# Side-chain replacements in a minibinder against an E. coli chaperonin

The target is a chaperonin from Escherichia coli, possibly a single domain of it.

Target sequence: MKPTLYTATGECVTPGRELGKGGEGAVYDIEEFVESVAKIYHTSPPALKQDKLAFMAATADAQLLNYVAWPQATLHGGRGGKVIGFMMPQSFW

Starting minibinder: MKVKGKNFIAEVELLPIEDPTSGKSPNKLRFTVYSAKDPKGKKTTLEVPIKSASDIPKILELMGDPLEKFLKVFVLN

This is the structural model for those sequences.
Amino acid sequence: MKPTLYTATGECVTPGRELGKGGEGAVYDIEEFVESVAKIYHTSPPALKQDKLAFMAATADAQLLNYVAWPQATLHGGRGGKVIGFMMPQSFW
Amino acid sequence: MKVKGKNFIAEVELLPIEDPTSGKSPNKLRFTVYSAKDPKGKKTTLEVPIKSASDIPKILELMGDPLEKFLKVFVLN
């Protein structure tokens, strides 16, 4: 069972079924958001990559999301925590 | 290939994805972004997985505004 994660704005994200796994992390469906999946890193990414993920989540565009697996939101284990994953559209899975 | 905006130049590469958690498509685009006024200066990359290479022209069209913002945050600051 995976613990509940949170977006930067405090929304709950509960990983459900594991959809795939690789060297970098694993991808899960999400109980609260059926149109999105969560990629969760095995180890928190470096600070620069965390900043880039946060930038992308803040600049997400609805048209781009049709073509690109762009982060919709960063995921955190708790308030003020590191980026440990992100949400992306389910259509890329 | 290259994408040019008002303030940025981005060199674009189509690359294979090495990690299956990046999506169903085998490919990603890498944008190497720098200031149009300082081509020998700082360059910073942004990578995005894509569904299909046939979408590249549309993706490049849509990336203009995001890459201007990326330049300001990661290249000019």

All structures and effects on binding described here are computed predictions, not laboratory measurements.

1. Would D19Y change predicted binding, given that the binder's loop residue D19 touches the target's E24 and hydrogen-bonds to its backbone, despite their like charges? No, hardly at all. Y19 finds no lasting contact, and the binder's T21 loses hold of the target's K39. Relief from charge repulsion may offset these losses. The starting sequence remains the working design.

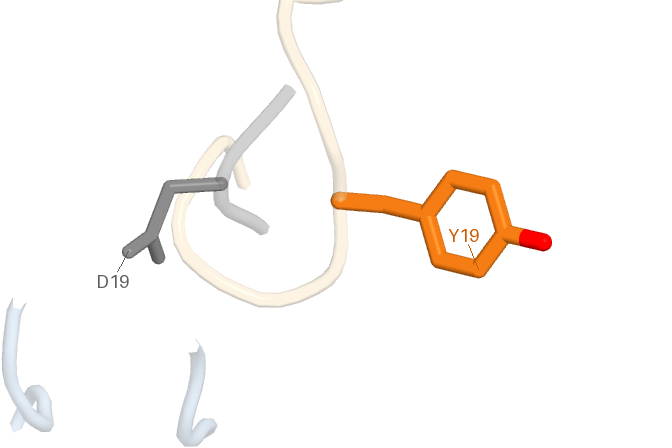
D19Y, with the old binder laid onto the new pose, the old side chain gray and the new one orange; target residues, blue in close-ups, are too distant to be drawn here. These views use one predicted model apiece and draw its polar contacts as dashes; a bond that most other predictions lack is treated as absent in the text.

2. The binder's helix residue F74 rests against the target's L48, D51, K52 and F55. Is F74D predicted to raise affinity, lower it or leave it alone? It lowers it, and is set aside. D74 has no steady hold on the target. A short, charged side chain probably cannot cover the nonpolar surface that the ring did, and it may also be repelled by the target's D51.

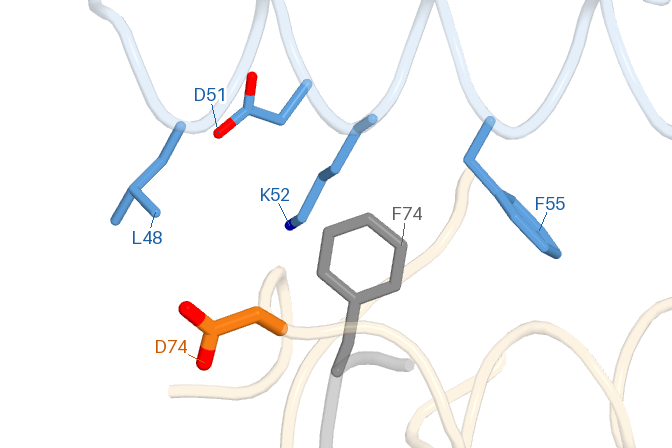
F74D, with the target's L48, D51, K52 and F55.

3. Does K51T weaken predicted binding, when the binder's loop residue K51 hydrogen-bonds to the backbones of the target's N66 and Y67 and touches F92? No, binding is about the same. T51 gives up N66 but keeps the backbone pairing with Y67 and the contact with F92, while adding packing and another hydrogen bond to Y67. The long, positive side chain seems dispensable, though the working design retains it.

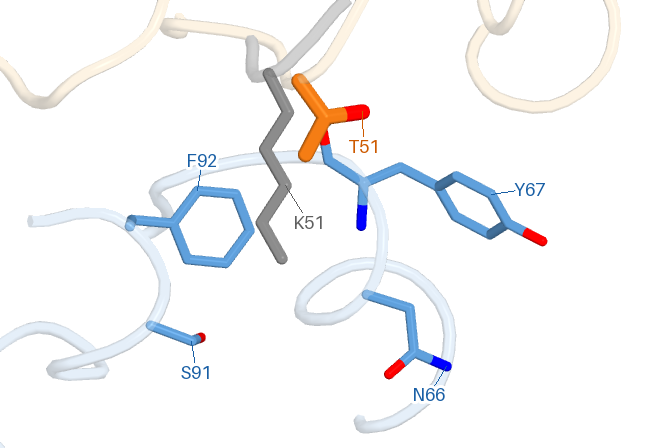
K51T, with the target's N66, Y67, S91 and F92.

4. P49, in the binder's fourth strand, lies against the target's A69 and shares a backbone hydrogen bond with it. Is predicted binding impaired by P49F? No, it is preserved. F49 loses the packing but keeps the hydrogen bond, which suggests that the main chain matters more here than the side chain. The replacement is not carried forward.

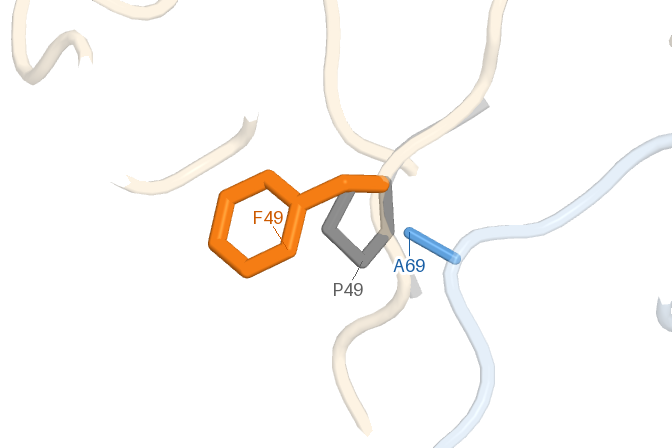
P49F, with the target's A69.

5. The binder's helix residue P66 only grazes the target's F55, L64 and W70. Would P66R make a difference to predicted binding? Yes, it strengthens it. R66 forms a salt bridge with the target's D61, hydrogen-bonds to the backbone of T59 and lies against T59, L64 and W70. Arginine likely suits this spot because its long stem covers nonpolar surface while its charged tip reaches polar partners. Elsewhere, the binder's D19 trades the target's E24 for a salt bridge with K39. P66R joins the working design.

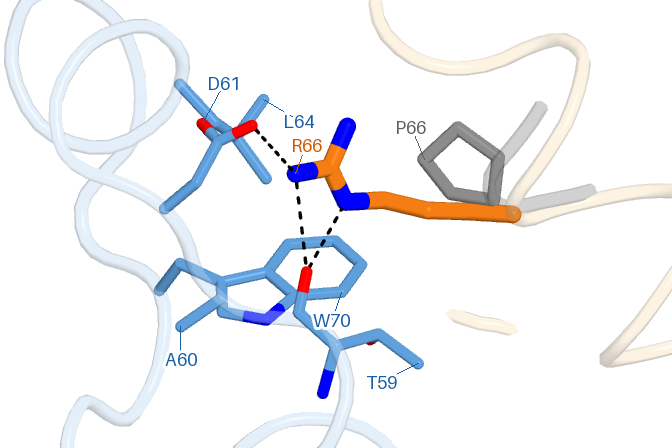
P66R, with the target's T59, A60, D61, L64 and W70.

6. How should the predicted effect of F70Y be classed, at a binder helix position whose ring sits against the target's K52 and F55? As neutral for affinity. Y70 keeps both contacts and adds a hydrogen bond to K52. Such a bond may be worth little when water can serve both partners equally well. The working design keeps F70.

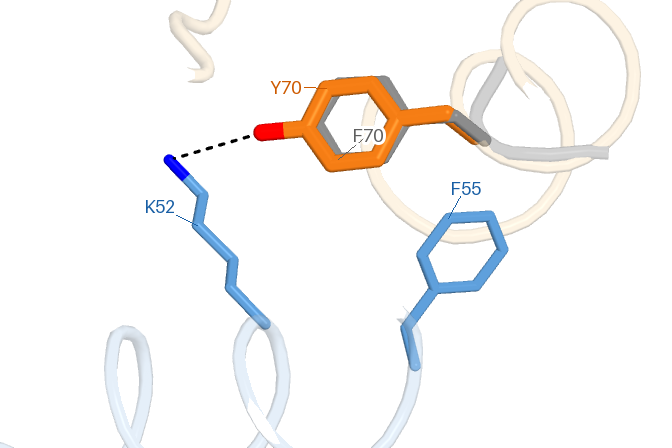
F70Y, with the target's K52 and F55.

7. The binder's loop residue K24 touches the target's W93, hydrogen-bonds to its backbone and pairs backbone to backbone with F92. Does K24R make this a weaker binder in the prediction? No, binding is essentially unchanged. R24 loses the hydrogen bond to W93 but keeps the other contacts. One long, positive side chain apparently stands in for the other, and K24 stays.

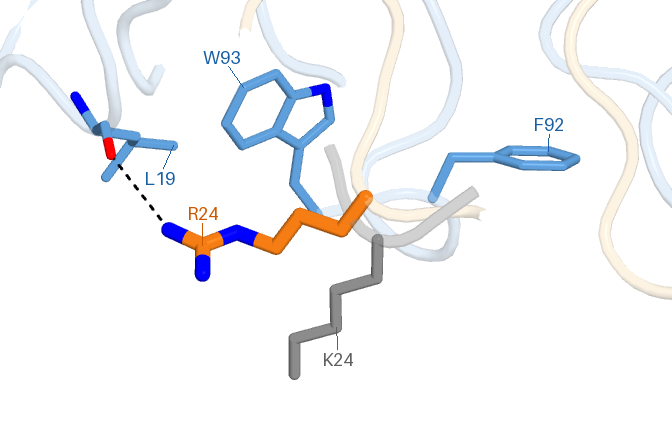
K24R, with the target's L19, F92 and W93.

8. Is computed binding impaired by K58P, which replaces a binder helix residue leaning on the target's Y67? No, it holds steady. P58 still touches Y67, so the contact seems not to need lysine's charge or length. Proline often disturbs helices, but no cost shows here. The working design is unchanged.

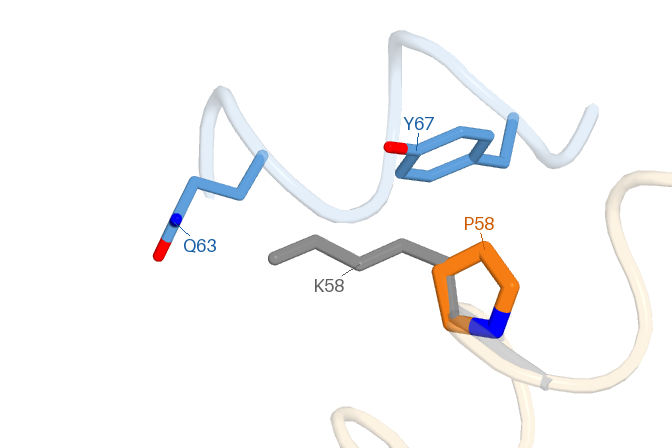
K58P, with the target's Q63 and Y67.

9. Would K24E alter predicted binding, by reversing the charge of the binder residue that hydrogen-bonds to the target's F92 and W93 and rests on W93? Yes, it weakens it, so K24 is kept. E24 still touches W93 but loses both hydrogen bonds. Arginine gave up the W93 bond without penalty, so the likelier causes are the lost pairing with F92 and the negative charge itself.

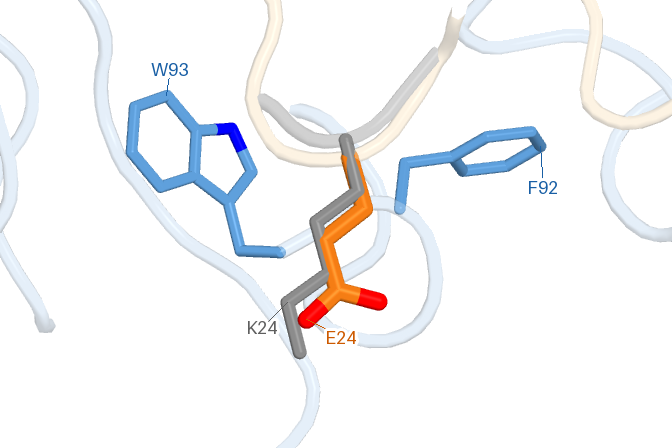
K24E, with the target's F92 and W93.

10. S22, in the same binder loop, just brushes the target's F92 and W93. Is S22D computed to enhance affinity, reduce it or do neither? It enhances it. D22 takes over the salt bridge to the target's K39 from the binder's D19, while the binder's P20 and T21 settle against the target's G22 and A26. Position 22 may offer a better approach to K39 and seat the loop more snugly, outweighing the nearby negative charge of the target's E24. The working design now carries P66R/S22D.

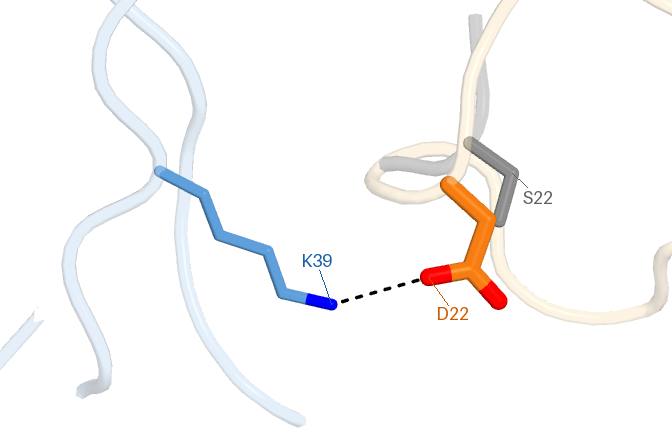
S22D, with the target's K39.

11. Does A53P weaken predicted binding, at a binder helix position with no lasting target contact? No, it stays much the same. P53 also keeps clear of the target, and proline is often tolerated near the start of a helix, where this residue sits. The replacement is not adopted.

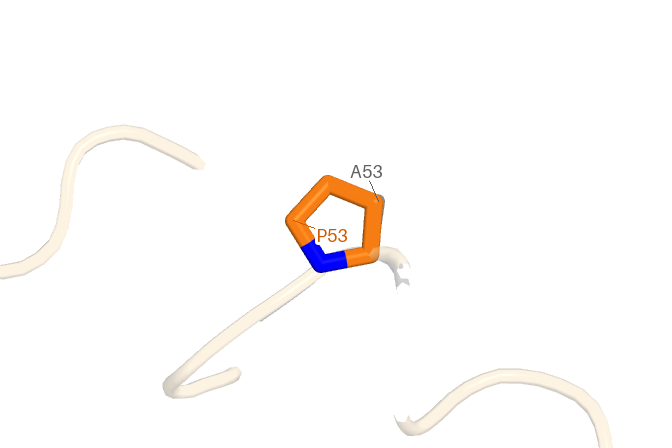
A53P, with no target residue near enough to be drawn.

12. Is modelled binding impaired by L71N, which replaces another binder helix residue without a steady target partner? No, it is maintained. N71 makes no lasting contact either, so the switch from nonpolar to polar probably goes unnoticed at the interface. The working design keeps L71.

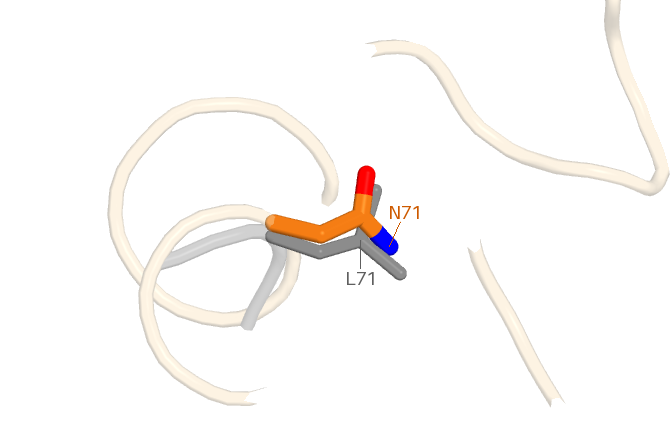
L71N, with no target residue near enough to be drawn.

13. The binder's helix residue I59 fits against the target's Y67 and V68. Would I59M shift predicted binding? Yes, it becomes far weaker, and I59 stays. M59 touches V68 but no longer Y67. Both side chains are nonpolar, so shape is the likely issue: compact, branched isoleucine may fill a space that slender, flexible methionine cannot. The lost contact alone does not fully explain so large a drop.

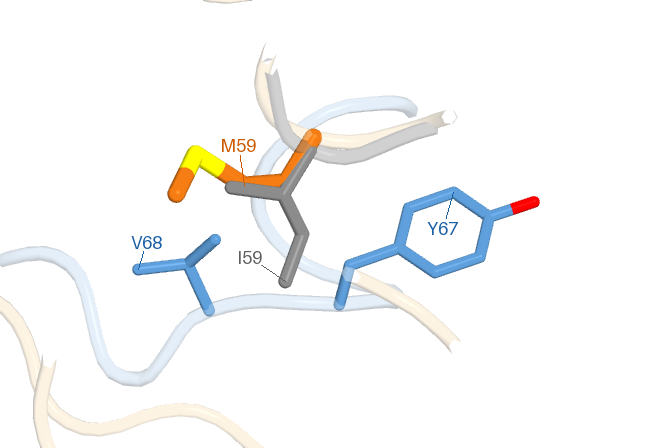
I59M, with the target's Y67 and V68.

14. Where does the predicted effect of F74L fall, when it puts a smaller nonpolar residue in place of the binder's ring against the target's L48, D51, K52 and F55? It reduces affinity, and is dropped. L74 keeps D51, K52 and F55 but misses L48, and the binder's T44 and F70 lose their contacts with K52. Taken with F74D, this suggests that the site needs the breadth of the ring as well as its nonpolar character.

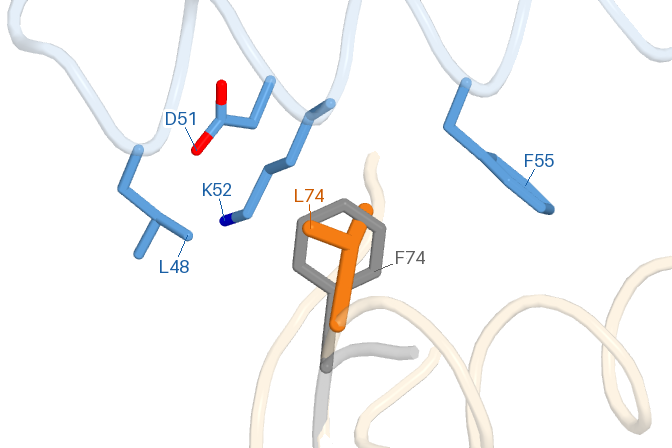
F74L, with the target's L48, D51, K52 and F55.

15. With S22D in place, the binder's K24 still pairs with the backbone of the target's F92 and rests on W93. Does K24R weaken predicted binding in this setting? No, it is again about the same. R24 keeps both contacts and adds a hydrogen bond to the backbone of the target's L19, with no evident benefit. Either positive residue appears to serve, and the working design keeps lysine.

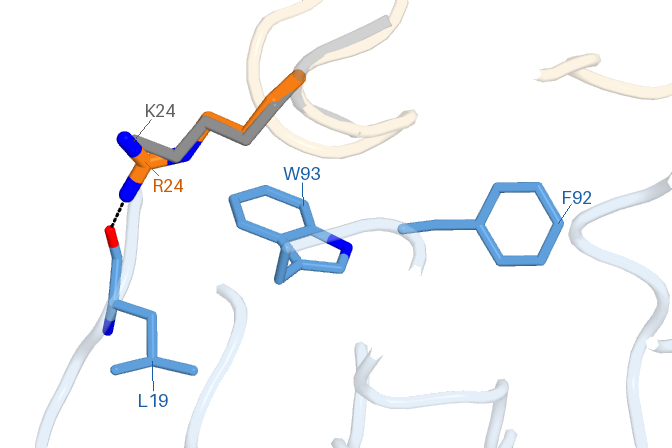
K24R in the design carrying S22D, with the target's L19, F92 and W93.

16. The binder's R66 forms a salt bridge with the target's D61, hydrogen-bonds to the backbone of T59 and covers T59, L64 and W70. Is predicted binding impaired by R66M? Yes, it is, so R66 remains. M66 touches F55 and W70 but loses the hold on T59, D61 and L64. Since proline also does less well than arginine, nonpolar contact alone seems insufficient, and the charged tip probably supplies much of the advantage.

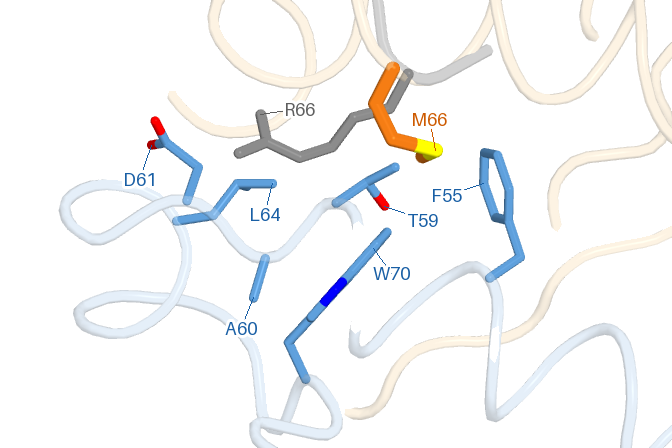
R66M, with the target's F55, T59, A60, D61, L64 and W70.

17. Would L62K change computed binding, at a binder helix position nestled against the target's Q63, L64 and Y67? Yes, it weakens it, and L62 is kept. K62 retains all these contacts and adds a hydrogen bond to Q63, so the contacts do not explain the result. One possibility is that partly burying a charge beside L64 and Y67 costs more than the new bond repays.

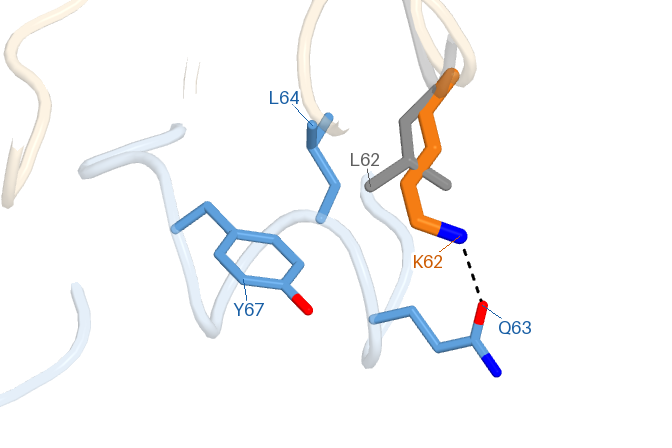
L62K, with the target's Q63, L64 and Y67.

The best design overall carries S22D/P66R. It has a confidently modelled interface and is predicted to bind more strongly than the starting minibinder.

Final sequence: MKVKGKNFIAEVELLPIEDPTDGKSPNKLRFTVYSAKDPKGKKTTLEVPIKSASDIPKILELMGDRLEKFLKVFVLN

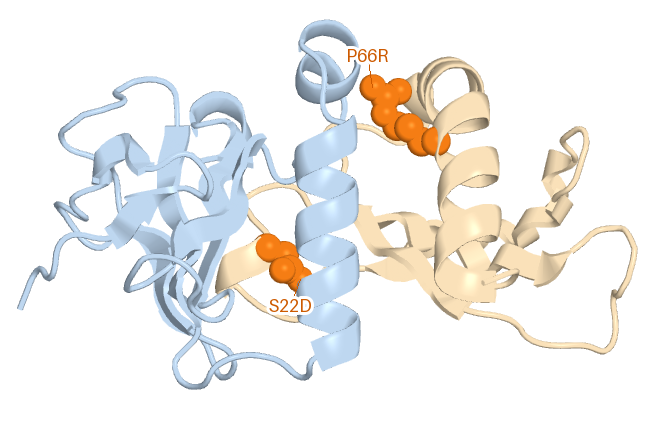
The whole final complex, with the target pale blue, the binder pale orange and the side chains that differ from the start as orange spheres.

What does this target want from a binder? The predictions favor a helix with closely fitting nonpolar side chains: branched isoleucine at binder position 59 against the target's Y67 and V68, leucine at 62 against L64 and Y67, and phenylalanine at 74 reaching from L48 to F55. Either phenylalanine or tyrosine serves at 70. The binder's fourth strand adds a backbone bond to the target's A69, along with packing by L46 and V48 against W70, though those side chains are never varied.

The predictions also favor well-placed charges: arginine at binder position 66 for the target's D61 and the backbone of T59, aspartate at 22 for the target's K39, and lysine or arginine at 24 beside F92 and W93. Binder positions 19, 49, 51, 53, 58 and 71 each tolerate the one replacement tried.

The models argue most strongly against methionine at 59, and also against a smaller or acidic residue at 74, lysine at 62, glutamate at 24 and the loss of arginine at 66. An added hydrogen bond is no assurance of progress, since those made by the binder's Y70, R24 and K62 bring no predicted gain in affinity.